The site on the ABC transporter domain of RbsA, a ribose import ATP-binding protein from Clostridium tetani, posed a problem of mixed chemistry. Its surface was largely loops, with exposed leucines, valine and aromatic rings lying among lysines and glutamates. A binder had to cover the nonpolar patches without stranding the charges beside them.

Target sequence: LQMKGISKFFSGVQALDNVELKVYRGEVLALLGENGAGKSTLMKILSGVYTKDEGDIFIDEKKVDIKGIKEAEELGISIIHQELSLLSNLKIYENIFLGSEKYKGIFNKLDKDYMRSESEKLLSTIGFTADVDILAKDINIGEMQMIEIIKAISKKSKLIIMDEPTTALTEVETERLFKVINKLKSEGICIIYISHRLDEIFQICDRVNVLRDGKYVGEVKVKDTTKDDLITMMVGRK

Starting design, a helical minibinder of 81 residues: HWYDDMDPEDREYYDILLPELIEILRDNFGVSDDRIDEVIALIEAHGANAPRYASWLANFLATRRGQDGALEAALAAIRAA

This is the structural model for those sequences.
């Protein structure tokens, strides 16, 4: 994925000004910036919620036109949002397939047995065990976060955007998430990791893209930088 | 309409899902009752595919509760289909 020269205006106010971003297969790219730096706007353009005003987006070196949400989904772009989205009165397997239910026959008969079986398989691939028939309200927050990841995997995503995914997690749950991230990397999945927590960036990310005030500041490999350097890039002074 | 044509075994699932979608529209996006009726009508216009759009919309909005532009983008996607 490459974004070149991305600009976005809202009622004459420029939210993004000539922004650059690259993420490679099997890579975790941190998207770093203070609140209001443009991270959310950039991710909404990738997901098709907003339409860019200038610039180009490339996937596998081919220019793409993300006109809306359906096009972004067809390109294999998924977002795991900061807030957990599970519907508390639906079963785990129903939440995993919410919005992408599987059907049997010519018409609208739900294939519940398939969705249960597939949910069990998906959970086992990340080392997570749960009864897929339990209601979402009966599982804890760390388990809910793992189900959100399973939802993204079930859609066979090529790019997963994780928007501050550790805010509600314990240290143990965060370590479990990082193990899953490493597994996804090994499968060639591209990850954009949105966080303001520098410790996490140094722990799980390969490269950092820094935004400030809607502008691209720079890009650096995690192994080639320090926390002080990243803070300077975020703020624009020592 | 589309609910009445649905396989009876599947109704239990949508009996839970549809109230959840309406609650998200009302409580998280501030949608008036009249506009909720318009959203439901938009979904119903897809005939046999209406359940798929109801489920898709519920999932999309649940992940983006109250976010600027999310509802309008989702409705545009449903209209374009």
């Amino acid at each position: 994925l490459q974004m070149k020269g991305i600009s976005k205006f809202f009622s004459g106010v420029q939210a993004l000004d000539n922004v650059e971003l690259k993420v490679y297969r099997g890579e975790v790219l941190a998207l770093l910036g203070e609140n209001g730096a443009g991270k959310s706007t950039l991710m909404k353009i990738l997901s098709g919620v907003y339409t860019k005003d200038e610039g180009d987006i490339f996937i596998d070196e081919k220019k793409v036109d993300i006109k809306g949400i359906k096009e972004a989904e067809e390109l294999g772009i998924s977002i795991i949002h900061q807030e957990l989205s599970l519907l508390s009165n639906l079963k785990i397997y129903e939440n995993i397939f919410l919005g992408s239910e599987k059907y049997k026959g010519i018409f609208n008969k739900l294939d519940k047995d398939y969705m249960r079986s597939e949910s069990e398989k998906l959970l086992s691939t990340i080392g997570f065990t749960a009864d897929v028939d339990i209601l979402a309200k009966d599982i804890n927050i760390g388990e809910m976060q793992m189900i959100e990841i399973i939802k993204a995997i079930s859609k066979k995503s090529k790019l997963i955007i994780m928007d501050e995914p550790t805010t509600a997690l314990t240290e143990v749950e965060t370590e479990r998430l990082f193990k899953v991230i490493n597994k996804l990397k090994s499968e060639g999945i591209c990850i954009i990791y949105i966080s303001h927590r520098l410790d996490e960036i140094f722990q799980i990310c390969d490269r950092v893209n820094v935004l400030r005030d809607g502008k691209y500041v720079g890009e650096v490999k995690v192994k080639d930088t320090t926390k002080d350097d990243l803070i300077t890039m975020m703020v624009g002074r020592k | 309409h589309w609910y009445d044509d649905m396989d009876p075994e599947d109704r239990e699932y949508y009996d839970i899902l549809l109230p959840e979608l309406i609650e998200i529209l009302r409580d998280n996006f501030g949608v008036s009752d009249d506009r909720i009726d318009e959203v439901i009508a938009l979904i119903e216009a897809h005939g046999a595919n209406a359940p798929r759009y109801a489920s898709w919309l519920a999932n999309f909005l649940a992940t983006r509760r109250g976010q600027d532009g999310a509802l309008e983008a989702a409705l545009a996607a449903i209209r374009a289909a």

Nothing was tested at the bench, and all structures and binding effects here were computed. Each mutant was compared with the reference, the best design up to that point, and became the new reference only if it ranked higher.

## Mutant 1: Tyr14

Tryptophan went in place of the binder's Tyr14, a first-helix residue hydrogen bonded to target Tyr103. Versus the reference, this mutant was predicted to be the weaker binder. The indole only grazed target Tyr103 and Leu110, and binder Ser55 lost its bond to the backbone of target Gly99. The larger ring apparently gave up a polar contact without finding useful packing.

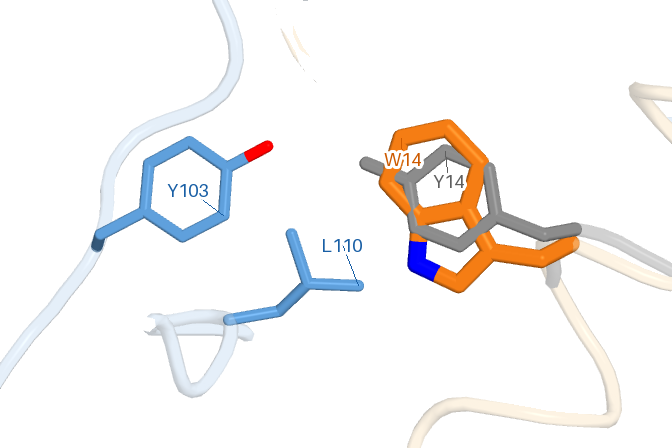
Tryptophan in place of Tyr14 near Tyr103 and Leu110, with the old side chain gray, the new one orange and target residues blue. These views use one predicted model apiece and draw its polar contacts as dashes; the description keeps to bonds found in a majority of the models.

## Mutant 2: Arg52

Glutamine replaced Arg52, which reached from the binder's third helix to lie against target Tyr103 and hydrogen bond to Asn108. Introducing it kept the predicted affinity about level. Glutamine still met Tyr103 but dropped the Asn108 bond, suggesting that neither that bond nor the positive charge was essential.

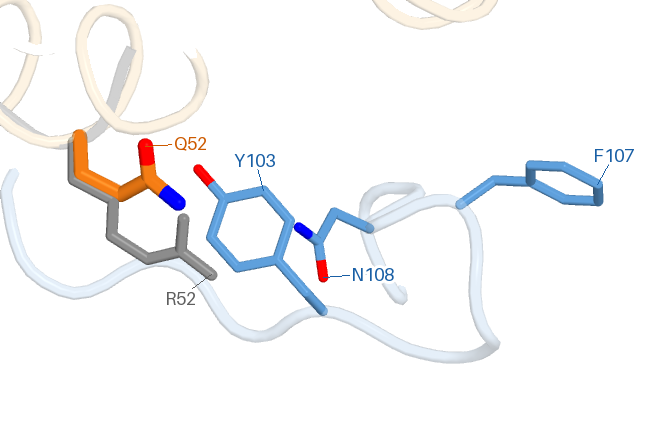
Glutamine in place of Arg52, with target Tyr103, Phe107 and Asn108.

## Mutant 3: Ile16

Valine took the place of Ile16, a first-helix residue resting against target Asn89 and Leu90. The replacement left modelled binding essentially unchanged. Valine touched the same residues, so a smaller branched side chain seemed enough to cover this patch.

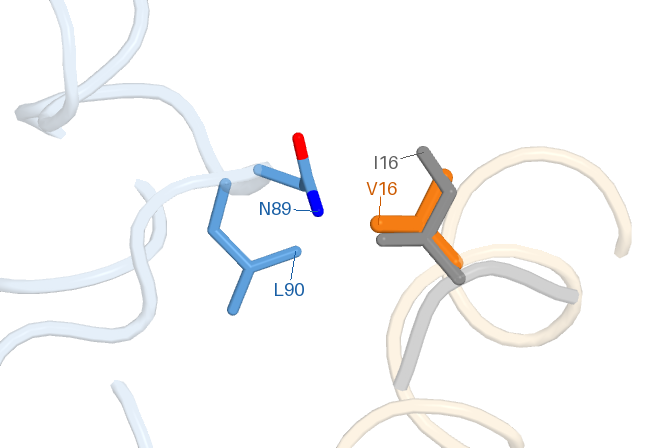
Valine in place of Ile16, with target Asn89 and Leu90.

## Mutant 4: Tyr13

Histidine replaced Tyr13 in the first helix, whose ring lay among target Leu90, Glu94, Glu101 and Leu110 and hydrogen bonded to Glu101. The bottom line was little effect on predicted binding. Histidine let go of Leu90 and Glu101 but stayed against Leu110 and bonded to Glu94. A ring with a hydrogen bond donor may suit this partly oily, partly acidic spot in either form.

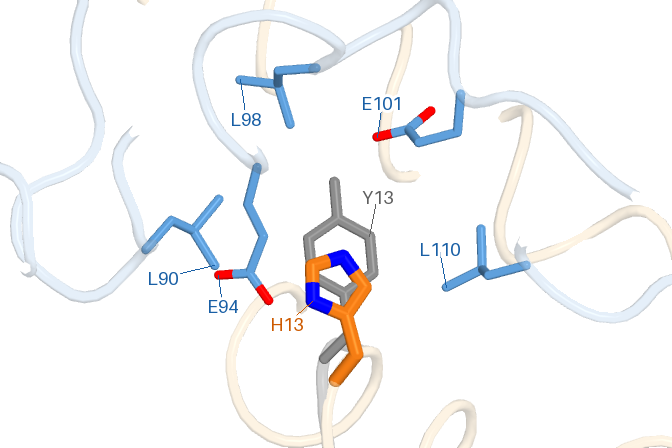
Histidine in place of Tyr13, with target Leu90, Glu94, Glu101 and Leu110.

## Mutant 5: Asp68

Asparagine went in place of Asp68, in the loop after the third helix, where the binder's backbone hydrogen bonded to target Lys44 and Tyr50. The prediction flagged this as possibly neutral for affinity. Asparagine held no lasting contact, while binder Thr63 gained a hydrogen bond to target His81. The loop's original bonds were perhaps dispensable or compensated.

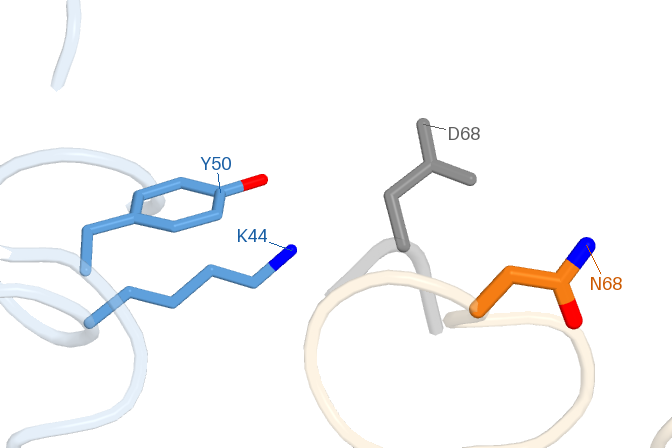
Asparagine in place of Asp68, with target Lys44 and Tyr50.

## Mutant 6: Glu9

Glutamine replaced Glu9, which formed a salt bridge from the first helix to target Lys109 and a backbone hydrogen bond with Lys112. Against the reference, the mutant was expected to bind about equally well. The backbone bond survived and the salt bridge disappeared. That ion pair probably added little, as is common where water competes for the charges.

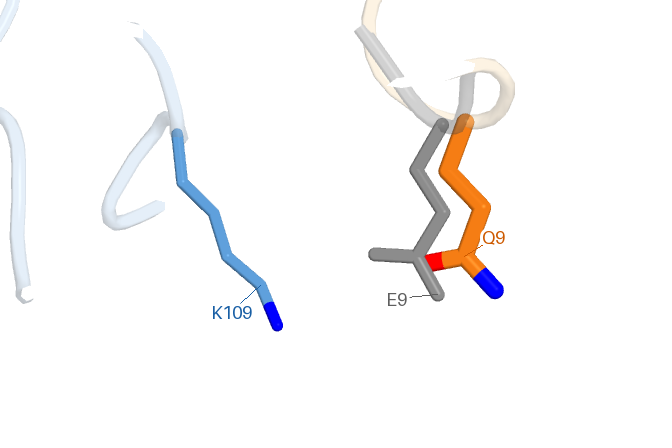
Glutamine in place of Glu9, with target Lys109.

## Mutant 7: Leu17

Proline took the place of Leu17, which sat within the first helix and only brushed target Leu87 and Leu98. Introducing it lowered predicted affinity sharply, and no reliable binding arrangement emerged. Proline lacks the amide hydrogen that a helix needs, so it likely distorted a segment carrying several interface residues.

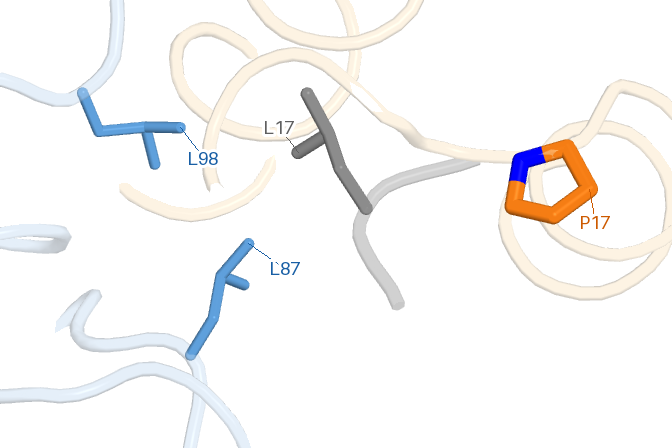
Proline in place of Leu17, overlaid on the reference pose with target Leu87 and Leu98.

## Mutant 8: Glu20

Glutamine went in place of Glu20, farther along the first helix and hydrogen bonded to target Asn89. This left computed binding much as it was. The amide settled against target Leu87 and Asn89 and bonded to the latter's backbone. With a neutral partner, hydrogen bonding presumably mattered more than charge.

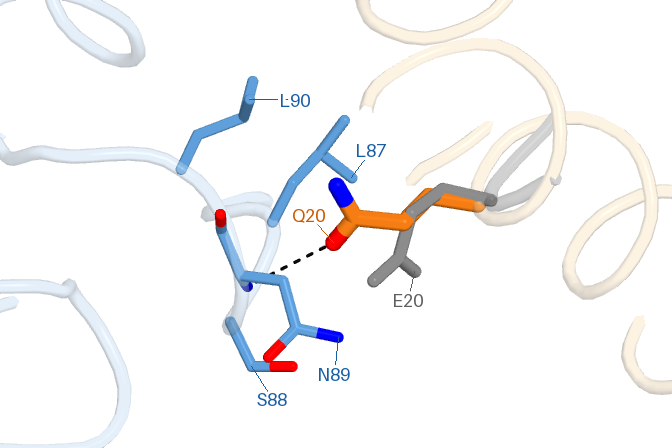
Glutamine in place of Glu20, with target Leu87, Ser88, Asn89 and Leu90.

## Mutant 9: Asp10

Tryptophan replaced Asp10, a first-helix residue that nestled against target Leu110 and hydrogen bonded to its backbone. The bottom line was far poorer predicted binding, and the mutant could not be placed on the target with confidence. A small carboxylate can accept a bond from a backbone amide at close range. The indole could not, and was probably too bulky as well.

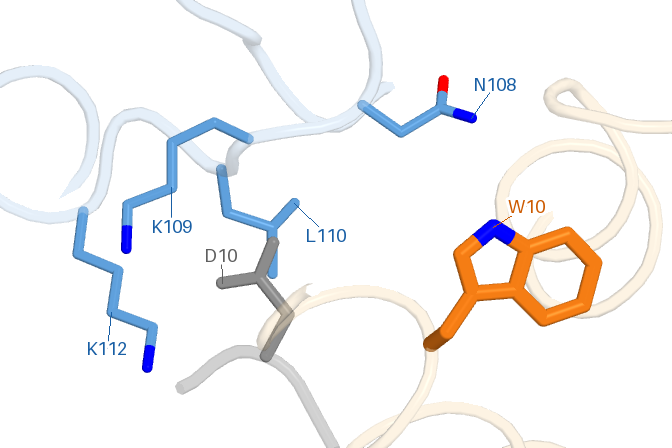
Tryptophan in place of Asp10, overlaid on the reference pose with target Asn108, Lys109, Leu110 and Lys112.

## Mutant 10: Asn59

Arginine took the place of Asn59, which touched target Leu98 from the third helix and hydrogen bonded to Lys151. The computed flag was a possible draw for affinity. Arginine lost the Lys151 bond, bonded to the Leu98 backbone and stretched along target Gly99 and Lys155. Repulsion from Lys155 may have offset the added contact.

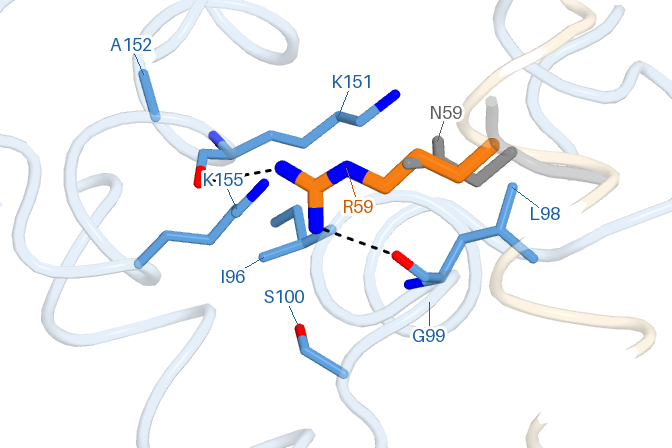
Arginine in place of Asn59, with target Leu98, Gly99, Lys151 and Lys155.

## Mutant 11: Arg64

Tyrosine went in place of Arg64, late in the third helix, which leaned on target His81 and hydrogen bonded to it. Versus the reference, the mutant was predicted to be the stronger binder, and it became the new reference.

The ring lay against target Val49 and His81 and hydrogen bonded to Ser47. Binder Gln67 also engaged target Lys44 and His81, while binder Thr63 loosened its hold. Tyrosine seemed to suit the spot by covering nonpolar surface while offering a hydroxyl to the serine beside it.

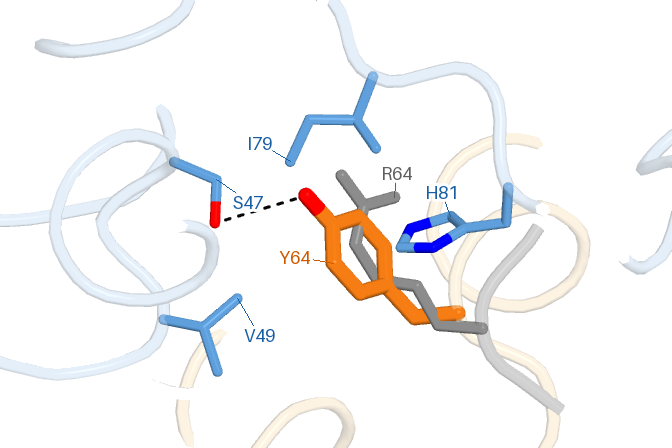
Tyrosine in place of Arg64, with target Ser47, Val49, Ile79 and His81.

## Mutant 12: Gln67

With Tyr64 carried forward, histidine replaced the binder's loop residue Gln67, which touched target Lys44 and hydrogen bonded to His81. Introducing it roughly preserved the predicted affinity. Histidine rested against both without the bond, and binder Asp68 gained one to target Tyr50, apparently an even exchange.

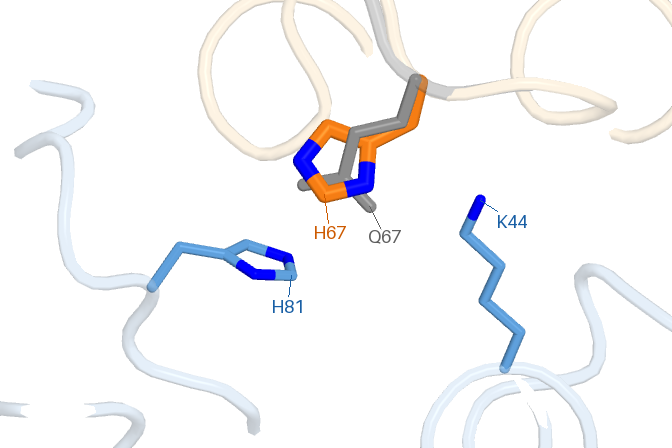
Histidine in place of Gln67, with target Lys44 and His81.

## Mutant 13: Tyr53

Histidine took the place of Tyr53, a third-helix residue with no persistent target contact. The replacement strengthened predicted binding, and the reference from then on carried both His53 and Tyr64.

Histidine also stayed clear of the target. Elsewhere, binder Ala77 came against target Lys70, and binder Ser55 lost its bond to the backbone of target Gly99. These shifts did not clearly explain the gain, which may have come from how the binder's helices settled together.

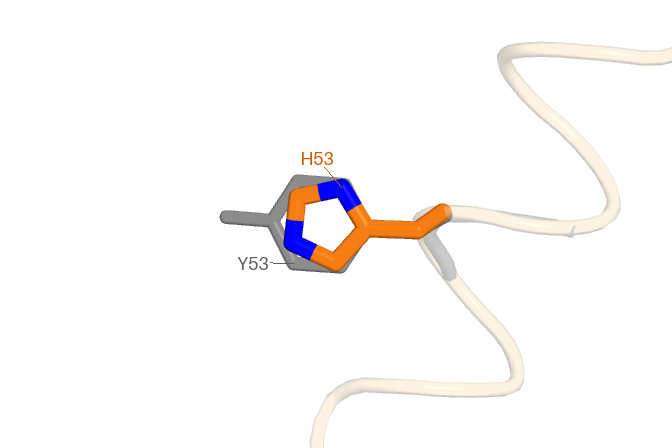
Histidine in place of Tyr53, with no target residue close enough to draw.

## Mutant 14: Thr63

Asparagine replaced Thr63 in the third helix, by then only skimming target Ile79, His81 and Ser85. On balance, predicted binding was unaffected. Asparagine touched and hydrogen bonded to Ser85 and made a backbone bond with His81. Such bonds may merely have repaid the cost of shedding water.

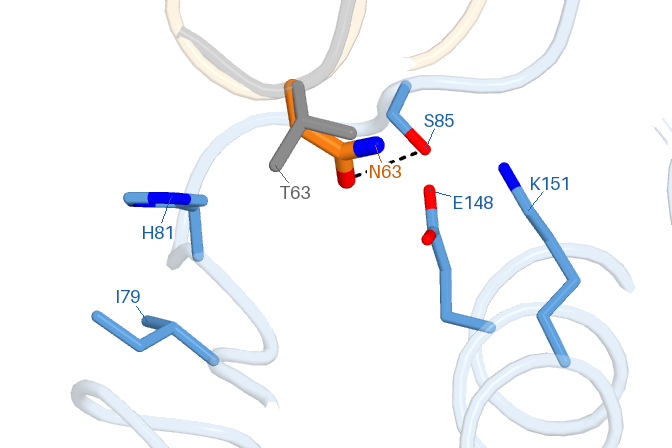
Asparagine in place of Thr63, with target Ile79, His81 and Ser85.

## Mutant 15: Asn59

Arginine again went in place of Asn59, now alongside His53 and Tyr64, where asparagine still touched target Leu98 and bonded to Lys151. The prediction flagged a loss of affinity. Arginine bonded to the Leu98 backbone and formed a salt bridge with target Glu73, yet again gave up Lys151 and approached Lys155. The neighboring lysines plausibly limited its value in both backgrounds, though the contacts did not explain why it fared worse here.

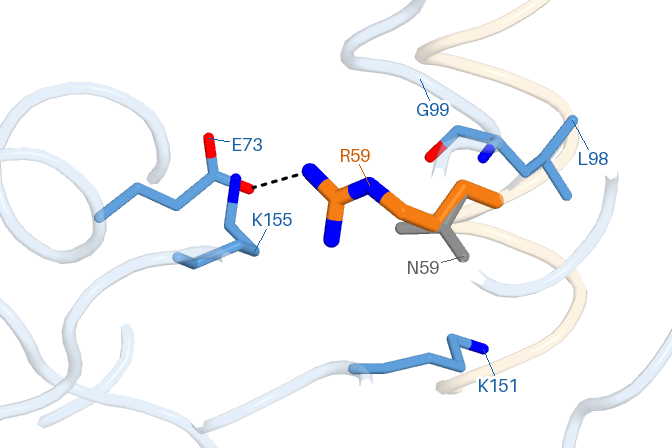
Arginine in place of Asn59, with target Glu73, Leu98, Lys151 and Lys155.

## Mutant 16: Ala73

Arginine took the place of the binder's Ala73, which sat in the fourth helix against target Val49 and Ile69. Compared with the reference, this mutant was expected to bind more weakly. Arginine kept those contacts and added hydrogen bonds to target Thr51 and the backbones of target Gly48, Val49 and Lys67. Confining a long, charged side chain beside a nonpolar patch may have cost more than the bonds returned.

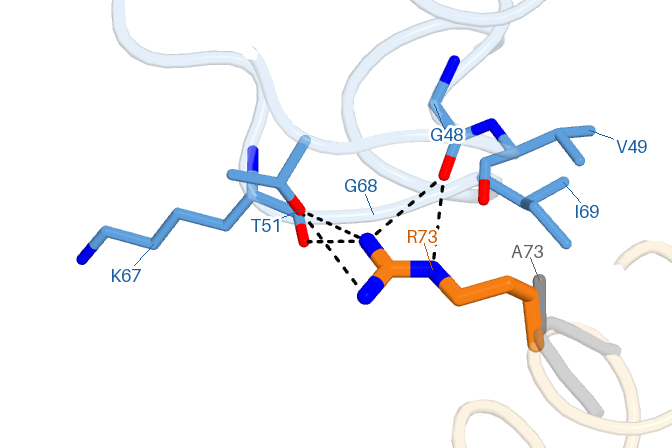
Arginine in place of Ala73, with target Gly48, Val49, Thr51, Lys67 and Ile69.

## Mutant 17: Arg35

Glutamate replaced Arg35, a second-helix residue with no regular partner on the target. Introducing it kept modelled affinity about the same. Glutamate found no partner either, so the charge reversal was probably too remote to matter.

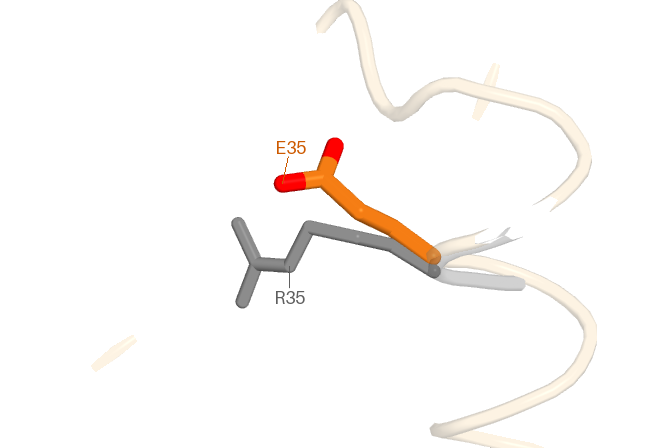
Glutamate in place of Arg35, with no target residue close enough to draw.

## Mutant 18: Tyr64

Isoleucine went in place of the binder's Tyr64, which lay against target Val49 and His81 and bonded to Ser47. The replacement greatly weakened predicted binding. Isoleucine made no sustained contact, the binder shifted, and its Glu9 and Asp10 lost their holds on target Lys112 and Leu110, respectively. Arginine and tyrosine had both reached His81 and offered hydrogen bonds, so this position seemed to need length and a polar tip.

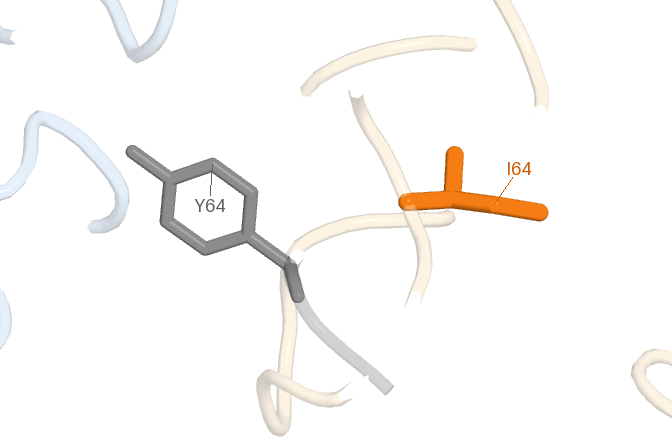
Isoleucine in place of Tyr64, with the earlier binder overlaid on the new pose and no target residue close enough to draw.

## The design and the target's preferences

The best design overall carried tyrosine in place of Arg64 and histidine in place of Tyr53. It was predicted to bind far better than the starting design, with a confidently modelled interface.

Final sequence: HWYDDMDPEDREYYDILLPELIEILRDNFGVSDDRIDEVIALIEAHGANAPRHASWLANFLATYRGQDGALEAALAAIRAA

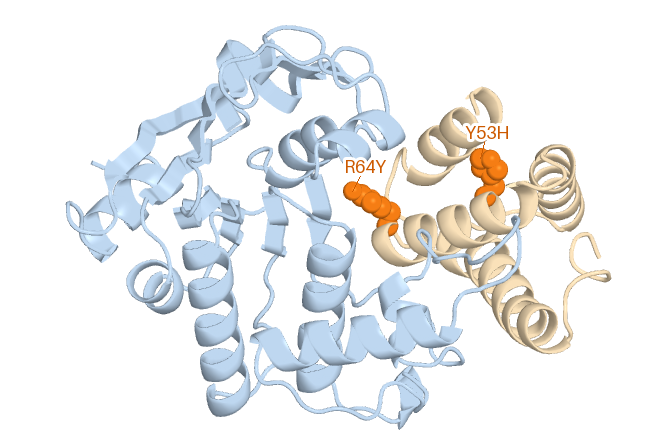
The final complex, with the target pale blue, the binder pale orange and the side chains that differ from the start as orange spheres.

The predictions favored an interface carried mainly by the binder's first and third helices. In the third, position 64 did best with tyrosine, spanning target Ser47, Val49 and His81. Neutral Asn59 suited target Lys151, and histidine was preferred at 53 for uncertain reasons. Binder Trp56 and Phe60 covered target Ile69 and its surroundings but were never varied. In the fourth helix, small Ala73 was preferred against target Val49 and Ile69.

In the first helix, the predictions favored aspartate at 10 for the backbone of target Leu110, a hydrogen bonding ring at 13, and tyrosine over tryptophan at 14. Either isoleucine or valine served at 16, and either acid or amide at 20. Charges at binder positions 9, 35, 52 and 68 appeared individually dispensable.

The modelled results argued most strongly against proline within the first helix, tryptophan at 10 and a short nonpolar side chain at 64. They also discouraged arginine at 59 or 73, where extra polar contacts brought no predicted gain in affinity.